Fitting a nanobody to the transcriptional regulator SinR

The surface this nanobody covers on SinR, a helix-turn-helix transcriptional regulator from Pseudomonadota, has two parts: a helical face where hydrophobic side chains sit beside glutamates, and neighbouring loops with exposed backbone. Every structure and change in binding here is computed, not measured.

Target sequence: MKISRMKSLTKKFGHRIKYLRTMRGYSQEQFAEKCGFARTYMSRIETGGANPSLIALEVLATALEVSLSQLLNFEEKDSESKP

Starting nanobody: QVQLVESGGGSVQAGGSLRLSCAASGNISKLALVGWFRQAPGKEREGVAALFVRIGLTYYADSVKGRFTVSLDNAKNTVYLQMNSLKPEDTALYYCAAVNYDDFDLDDLVGKMDYWGQGTQVTVSA

Modelled complex:
């Protein structure tokens, strides 16, 4: 049985990170350096191969100068609509 | 290779303040994280504060939150720990430590540090 649900979420997150990073003109290596992450860990984040901790999310958000809610603002809707 | 040297320890009455310094021999901006740790008599070494050097993000142990502040002076290659409203339970040997790169799981920070200082004693009298 394939468990693809977790891969879908981490892949969407990885695409979000790549988008935000490239919009700011960072190479993957430059951005990993800024965050204090190993290059291989940054690559795994962007390809959806990593499940970052809450602390890693805060590091990413701080480095990109966005809030956590902005960081996590990607296609998948996980909350009910409110007026 | 980075060498870390703490200073600023001493004795103070409860409610007082001290500022610890952690001077680095190398370029401190090349480190990912610098942390302050302490070991009280009969206890394990524990994390007190952490600074993500390149982005300015800070974390504090619950026991010191609101009382301690970590900061960086890049020009002096030095990280500080400002300790206010000191309590007898803050009595410990204080260390600074640092790591170049990590995926940062704060649950095991002690095991992840590459460089350690020798420590500076802080004693808080009732």
């Amino acid at each position: 049985m394939k468990i693809s649900r977790m891969k879908s979420l981490t892949k969407k997150f990885g695409h979000r990170i790549k988008y935000l990073r490239t919009m700011r003109g960072y190479s993957q290596e430059q951005f990993a350096e800024k965050c204090g992450f190993a290059r291989t860990y940054m690559s795994r984040i962007e390809t959806g191969g990593a499940n970052p901790s809450l602390i890693a999310l805060e590091v990413l958000a701080t480095a990109l100068e966005v809030s956590l809610s902005q960081l996590l603002n990607f296609e998948e809707k996980d909350s009910e609509s409110k007026p | 290779q980075v060498q870390l040297v703490e200073s600023g320890g001493g004795s103070v009455q409860a409610g007082g303040s001290l500022r610890l310094s952690c001077a680095a021999s190398g370029n401190i901006s090349k480190l990912a994280l610098v942390g302050w740790f302490r070991q009280a008599p009969g206890k394990e070494r524990e994390g007190v504060a952490a600074l993500f050097v390149r982005i300015g993000l800070t974390y504090y142990a619950d026991s010191v939150k609101g009382r301690f502040t970590v900061s960086l002076d890049n020009a002096k290659n030095t990280v500080y720990l400002q300790m206010n409203s000191l309590k007898p339970e803050d009595t410990a040997l204080y260390y600074c430590a640092a790591v170049n790169y990590d995926d940062f799981d704060l649950d095991d920070l002690v095991g992840k540090m590459d460089y350690w200082g020798q420590g500076t004693q802080v004693t808080v009298s009732a």

Numbering is sequential along each chain and follows no antibody scheme. The binder's CDR2 loop lies against target Glu33, Lys34 and the helical stretch from Ile55 to Ala63. CDR1 touches target Gly36, and CDR3 reaches target Gly36, Phe37, Tyr41 and Ile55. Both chains have an Ile55. Each variant is built on the baseline, the best design up to that point, and compared with it.

Checked in silico, p.Leu57Asp in CDR2 looks like a large downgrade. Binder Leu57 rests against target Glu58 and Val59, whereas the variant cannot be placed reliably on SinR. A likely reason is that aspartate removes a hydrophobic contact while bringing a negative charge next to a glutamate. Leucine stays.

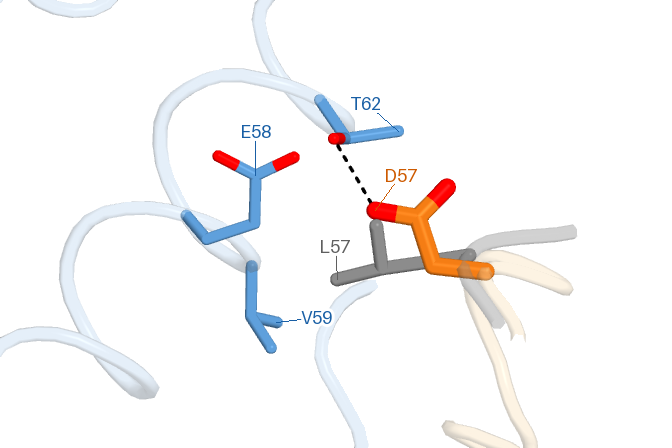
The p.Leu57Asp site, with the old side chain in gray, the new one in orange, and target Glu58, Val59 and Thr62 in blue. Dashes in these pictures mark polar contacts in a single prediction; the text follows the consensus of the predictions, so the two can differ.

Relative to the baseline, p.Asn100Lys in CDR3 makes the predicted interaction stronger. Neither asparagine nor lysine keeps a consistent contact with SinR, so the contacts do not explain the gain. Lys100 joins the baseline.

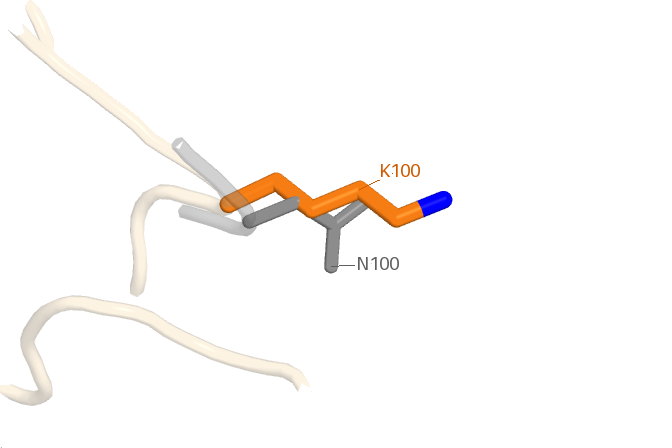
The p.Asn100Lys site, with no target residue near enough to draw.

For p.Tyr59Phe in CDR2 with p.Asp105Thr in CDR3, the prediction is reduced binding. Binder Tyr59 leans on target Ile55 and hydrogen bonds to Glu58; phenylalanine, lacking the hydroxyl, holds neither contact. Binder residue 105 only grazes the target before and after, while binder Tyr101 loses contact with target Ala38. The missing hydroxyl is a plausible cause, though it is not tested alone. Neither mutation is kept.

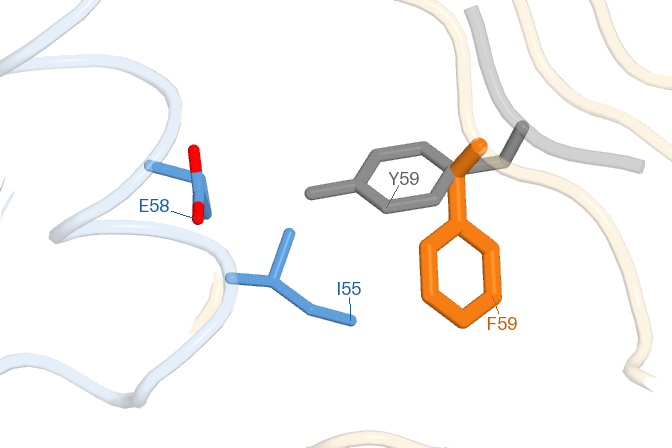
The p.Tyr59Phe mutation beside target Ile55 and Glu58.

Following p.Leu57Tyr and p.Tyr59Phe, SinR is expected to be bound far more weakly than by the baseline. The original pair covers target Ile55, Glu58 and Val59, but the variant yields no dependable model of the complex. Extra bulk at 57, the lost hydroxyl at 59, or both could be responsible. Both mutations are dropped.

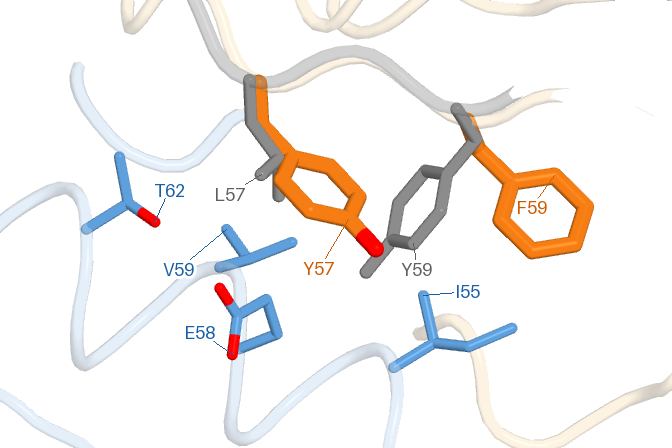
The p.Leu57Tyr and p.Tyr59Phe mutations with target Ile55, Glu58, Val59 and Thr62.

With p.Ile55Val in the binder's CDR2, predicted binding is weaker. Isoleucine touches target Lys34, Val59, Thr62 and Ala63; valine, one carbon smaller, no longer reaches Lys34. Binder Arg54 also stops packing against target Glu33, although binder Phe52 picks up target Ile55. Isoleucine may help span the two helices, and it stays.

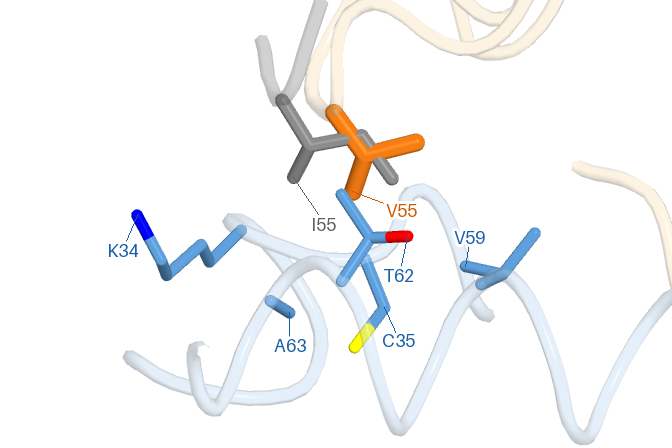
The p.Ile55Val mutation among target Lys34, Val59, Thr62 and Ala63.

Following p.Phe52Gln and p.Arg54Gly in CDR2, the modelled complex shows severely impaired binding. In the baseline, binder Phe52 sits on target Val59, and binder Arg54 lies against target Glu33 and hydrogen bonds to its backbone. The variant makes one side chain polar and removes the other, and its position on SinR becomes uncertain. Either loss could matter, and the pair is discarded.

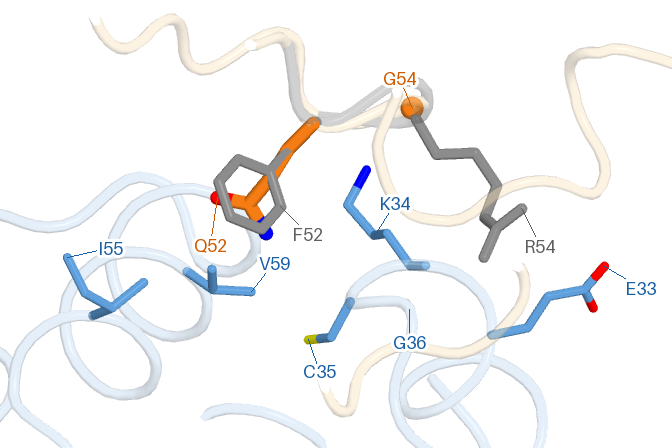
The p.Arg54Gly and p.Phe52Gln variant laid onto the earlier design's pose, near target Glu33, Lys34, Ile55 and Val59.

Checked computationally, p.Asp102Phe in CDR3 looks like an upgrade. Binder Asp102 makes a backbone-to-backbone hydrogen bond with target Gly36. Phenylalanine keeps it, adds one with Ala38 and packs against Phe37. Elsewhere, binder Arg54 gains target Lys34, while binder Phe104 gives up target Phe37 and a backbone hydrogen bond to Ser53. A hydrophobic side chain at 102 probably helps seat CDR3 along the target loop. The mutation is carried forward.

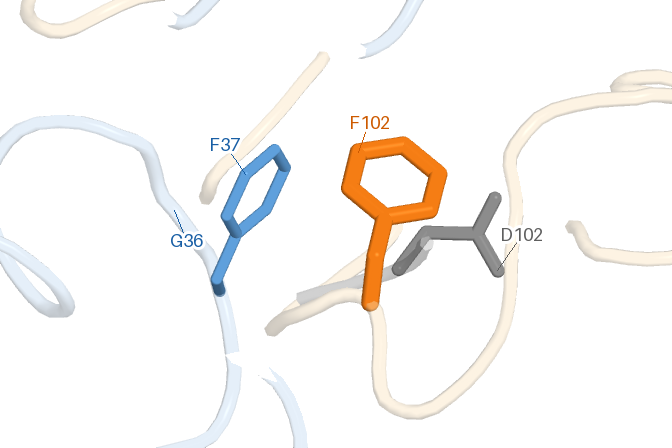
The p.Asp102Phe mutation next to target Gly36 and Phe37.

Relative to this new baseline, p.Leu57Asp makes the computed interaction far weaker. Aspartate trades leucine's contacts with target Glu58 and Val59 for packing and a hydrogen bond at Thr62. Binder Phe52 and Tyr59 gain some packing, but binder Arg54 and Ile55 both lose target Lys34, and the latter also loses Ala63. The new hydrogen bond apparently cannot pay for placing a charge on this patch, so leucine stays.

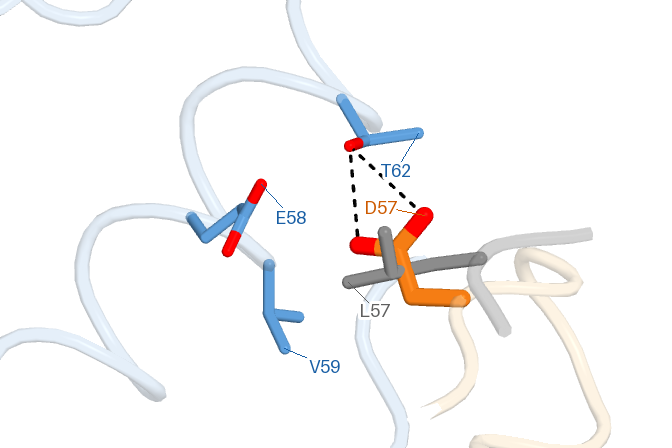
The p.Leu57Asp mutation with target Glu58, Val59 and Thr62.

For p.Ala32Val, p.Arg54Lys, p.Tyr59Thr and p.Tyr101Phe together, the prediction is sharply reduced binding. These span all three binder loops: Ala32 meets target Gly36, Arg54 meets Glu33 and Lys34, Tyr59 meets Ile55 and Glu58, and Tyr101 meets Phe37 and Ala38. No trustworthy bound arrangement emerges, and the damage cannot be assigned to one mutation. None is kept.

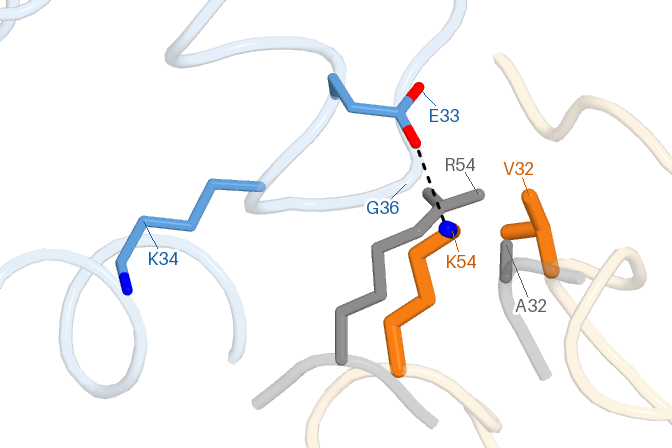
The p.Arg54Lys and p.Ala32Val mutations near target Glu33, Lys34 and Gly36.

Following p.Ile55Val on the Phe102 baseline, SinR is expected to be bound about as well as before. Valine again loses target Lys34 and keeps Val59, Thr62 and Ala63, and binder Phe52 again gains target Ile55. This time binder Arg54 stays packed against target Glu33, which may be why the smaller residue is tolerated. The baseline retains isoleucine.

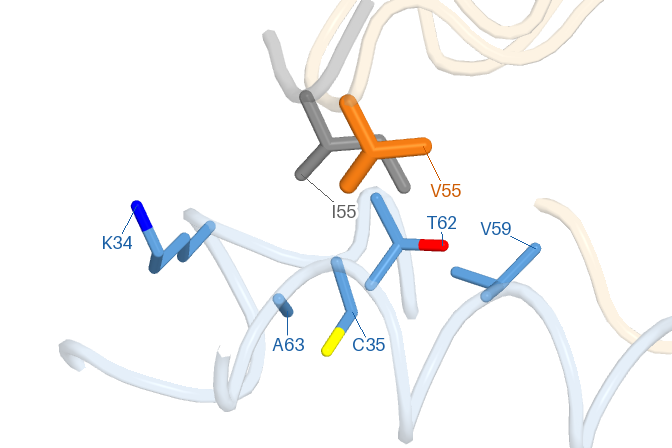
The p.Ile55Val mutation facing target Lys34, Val59, Thr62 and Ala63.

With p.Arg54Lys and p.Tyr101Phe in place, the target is predicted to be engaged less well. Lysine touches target Glu33, Lys34 and Gly36 and forms a salt bridge with Glu33, but lacks arginine's hydrogen bond to that residue's backbone. Binder Phe101 preserves the contacts with target Phe37 and Ala38, while binder Ile55 loses target Lys34. This suggests that charge alone cannot replace arginine, although the mutation at 101 may contribute. Both are set aside.

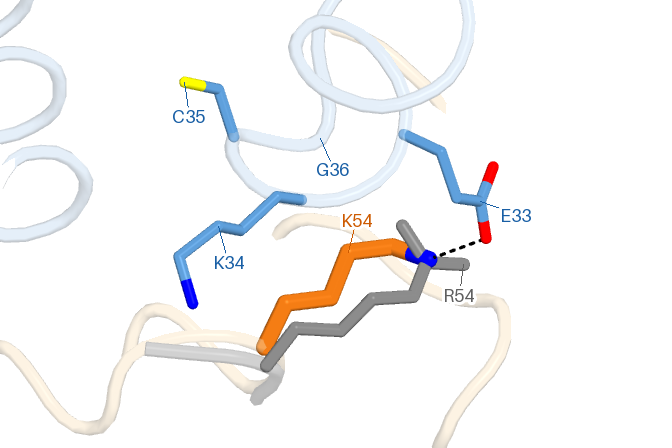
The p.Arg54Lys mutation alongside target Glu33, Lys34, Cys35 and Gly36.

Following p.Phe102Ile and p.Phe104Glu, the modelled complex shows improved binding. Binder Ile102 retains the backbone bonds with target Gly36 and Ala38 and the packing against Phe37, so these need no aromatic ring. Binder Glu104 brushes target Tyr41, as phenylalanine does, and now Arg44 too, while binder Arg54 loses target Lys34. Attraction to the positive Arg44 might help, but the contact is faint and neither mutation is isolated. Both enter the baseline.

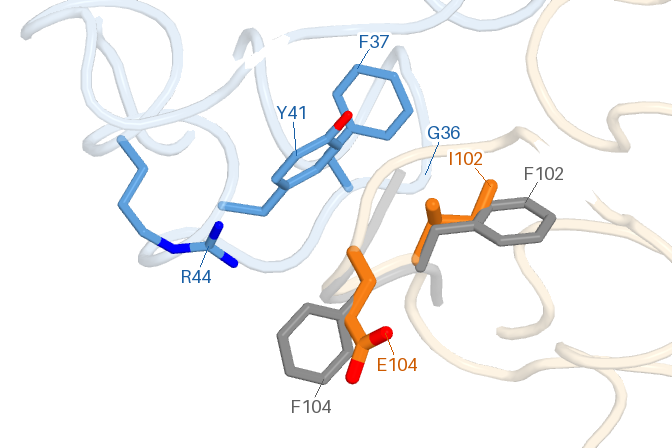
The p.Phe102Ile and p.Phe104Glu mutations with target Gly36, Phe37, Tyr41 and Arg44.

Checked in silico, p.Asp103Ser in CDR3 looks like a wash. Binder Asp103 hydrogen bonds through its backbone to target Arg44, whereas serine only skims Ala38, Tyr41 and Arg44. The acidic side chain seems to add little here. The baseline is unchanged.

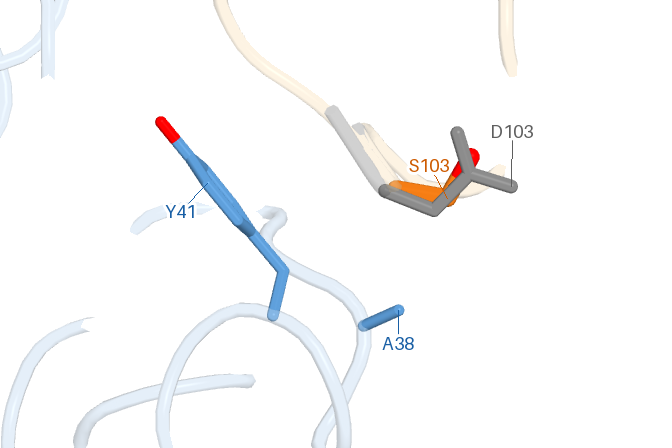
The p.Asp103Ser mutation near target Ala38 and Tyr41.

Relative to the baseline, p.Arg54Tyr makes the predicted interaction much weaker. Tyrosine spreads over target Glu33, Lys34 and Gly36, yet loses the hydrogen bond to the Glu33 backbone. Lysine lacks that bond too, which points to arginine's long reach and hydrogen-donating tip as the useful features. Tyrosine also removes a positive charge beside the glutamate. Arg54 stays.

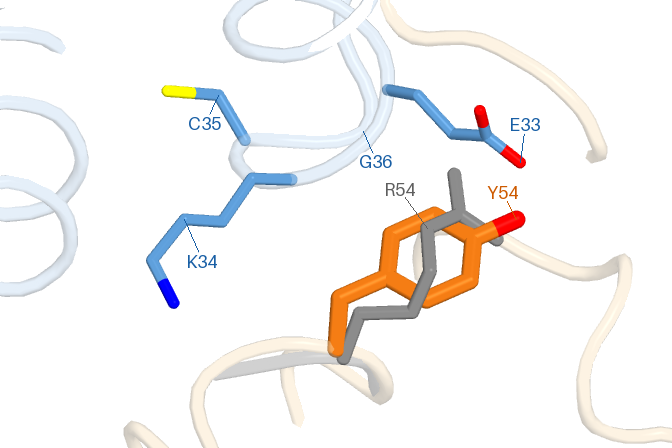
The p.Arg54Tyr mutation beside target Glu33, Lys34, Cys35 and Gly36.

For p.Tyr59Ile with p.Ile102Arg, the prediction is reduced binding. Binder Ile59 still touches target Ile55 but cannot hydrogen bond to Glu58. Binder Arg102 keeps the backbone bonds with target Gly36 and Ala38 but no longer packs against Phe37. Each mutation removes a side-chain interaction, so either could explain the decline. Neither is retained.

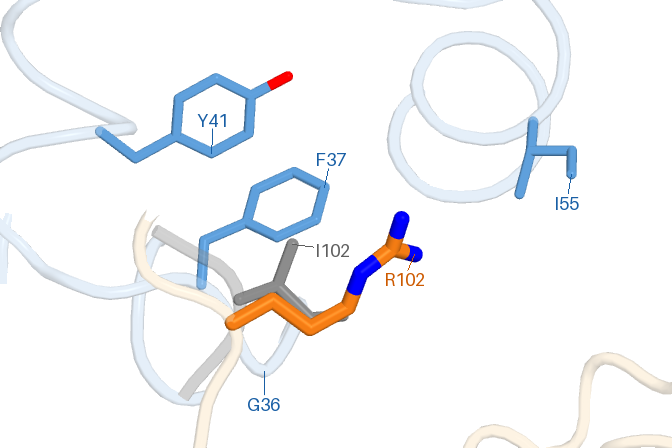
The p.Ile102Arg mutation with target Gly36, Phe37, Tyr41 and Ile55.

Following p.Asp103Lys and p.Val110Glu in CDR3, SinR is expected to be bound better than by the baseline. Binder Lys103 exchanges the backbone bond to target Arg44 for glancing contacts with Ala38, Tyr41 and Arg44, and binder residue 110 has no lasting contact in either form. The benefit may be indirect: binder Arg54 gains a salt bridge with target Glu33, and binder Ile102 settles against target Gly36. Both mutations are carried forward.

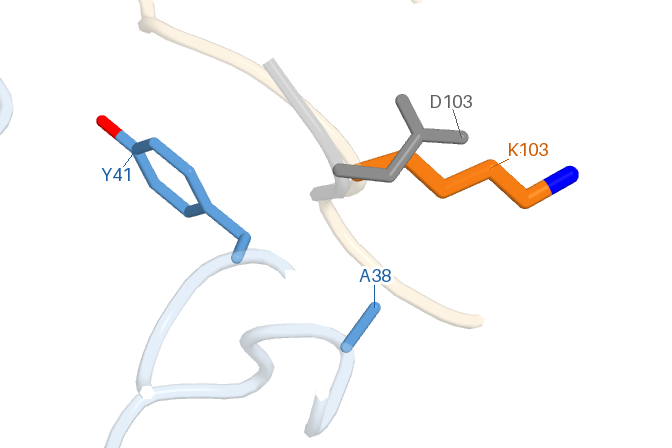
The p.Asp103Lys mutation near target Ala38 and Tyr41.

With p.Tyr101Arg, p.Leu109Ile, p.Gly111Ala and p.Lys112Glu in CDR3, the target is predicted to be engaged better. Binder Arg101 keeps tyrosine's contact with target Ala38, and binder Ile109 makes a new hydrophobic contact with target Ile55. Positions 111 and 112 still have no regular partner on SinR. Nearby, binder Glu104 gains a backbone hydrogen bond to target Tyr41, and binder Asp105 trades some contacts with target Ser53 for Tyr41 and the Asn51 backbone. The new packing and these shifts may both help, but no mutation can be credited alone. All four are kept.

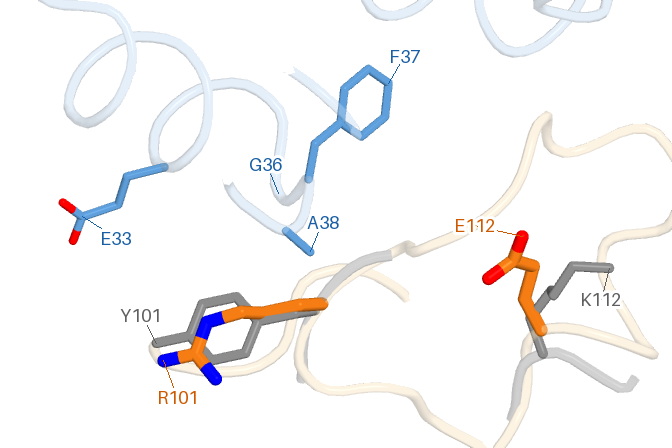
The p.Tyr101Arg and p.Lys112Glu mutations with target Glu33, Gly36, Phe37 and Ala38.

Following p.Leu106Tyr in CDR3, the modelled complex shows impaired binding. Leucine nestles against target Ile55 and Ala56; tyrosine keeps Ile55 and the backbone hydrogen bond to Ser53 but loses Ala56. Binder Glu104 loses its bond to target Tyr41, and binder Asp105 gains target Ala50 while losing Pro52 and its backbone pairing with Ser53. The larger ring probably unsettles this stretch of the loop, and leucine stays.

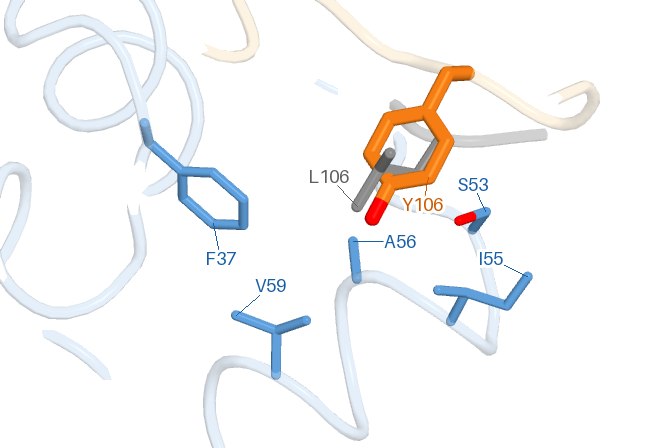
The p.Leu106Tyr mutation among target Phe37, Ser53, Ile55, Ala56 and Val59.

The best design overall carries p.Asn100Lys, p.Tyr101Arg, p.Asp102Ile, p.Asp103Lys, p.Phe104Glu, p.Leu109Ile, p.Val110Glu, p.Gly111Ala and p.Lys112Glu, all in CDR3. It is predicted to bind far better than the starting nanobody, and its interface is modelled with confidence.

Final sequence: QVQLVESGGGSVQAGGSLRLSCAASGNISKLALVGWFRQAPGKEREGVAALFVRIGLTYYADSVKGRFTVSLDNAKNTVYLQMNSLKPEDTALYYCAAVKRIKEDLDDIEAEMDYWGQGTQVTVSA

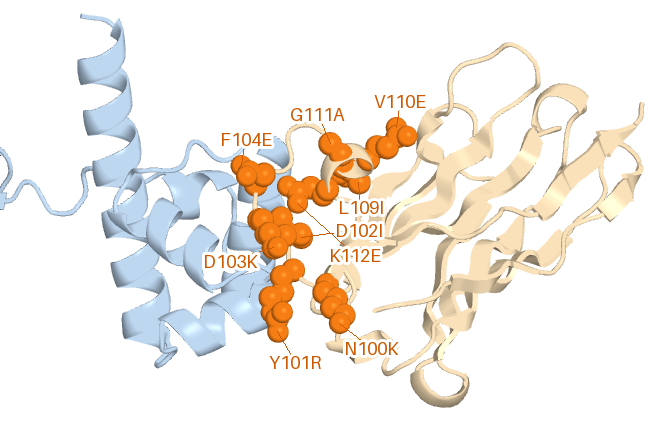
The whole final complex, with SinR in pale blue, the binder in pale orange and side chains that differ from the start as orange spheres.

Against SinR's helices, the predictions favor keeping CDR2 intact. The clearest cases are binder Leu57, a hydrophobic side chain against target Glu58 and Val59, and binder Arg54, which meets both the charge and the backbone of target Glu33. Binder Tyr59, with a ring for target Ile55 and a hydroxyl for Glu58, and binder Phe52 also look worth keeping, though that evidence comes from combined mutations. Binder position 55 suits a branched hydrophobic residue, with isoleucine safer than valine.

Along SinR's loops, the predictions favor a CDR3 that pairs its backbone with target Gly36, Ala38 and Ser53, supported by a hydrophobic residue at binder 102 against target Phe37 and leucine at binder 106 against target Ile55 and Ala56. Binder Ile109 may add to that packing, while binder positions 100, 101, 103, 104, 110 and 112 accommodate charged residues. The substitutions to avoid are aspartate at 57 and tyrosine at 54 or 106, and probably any that sacrifice the hydrogen bonds to target Glu33 and Glu58.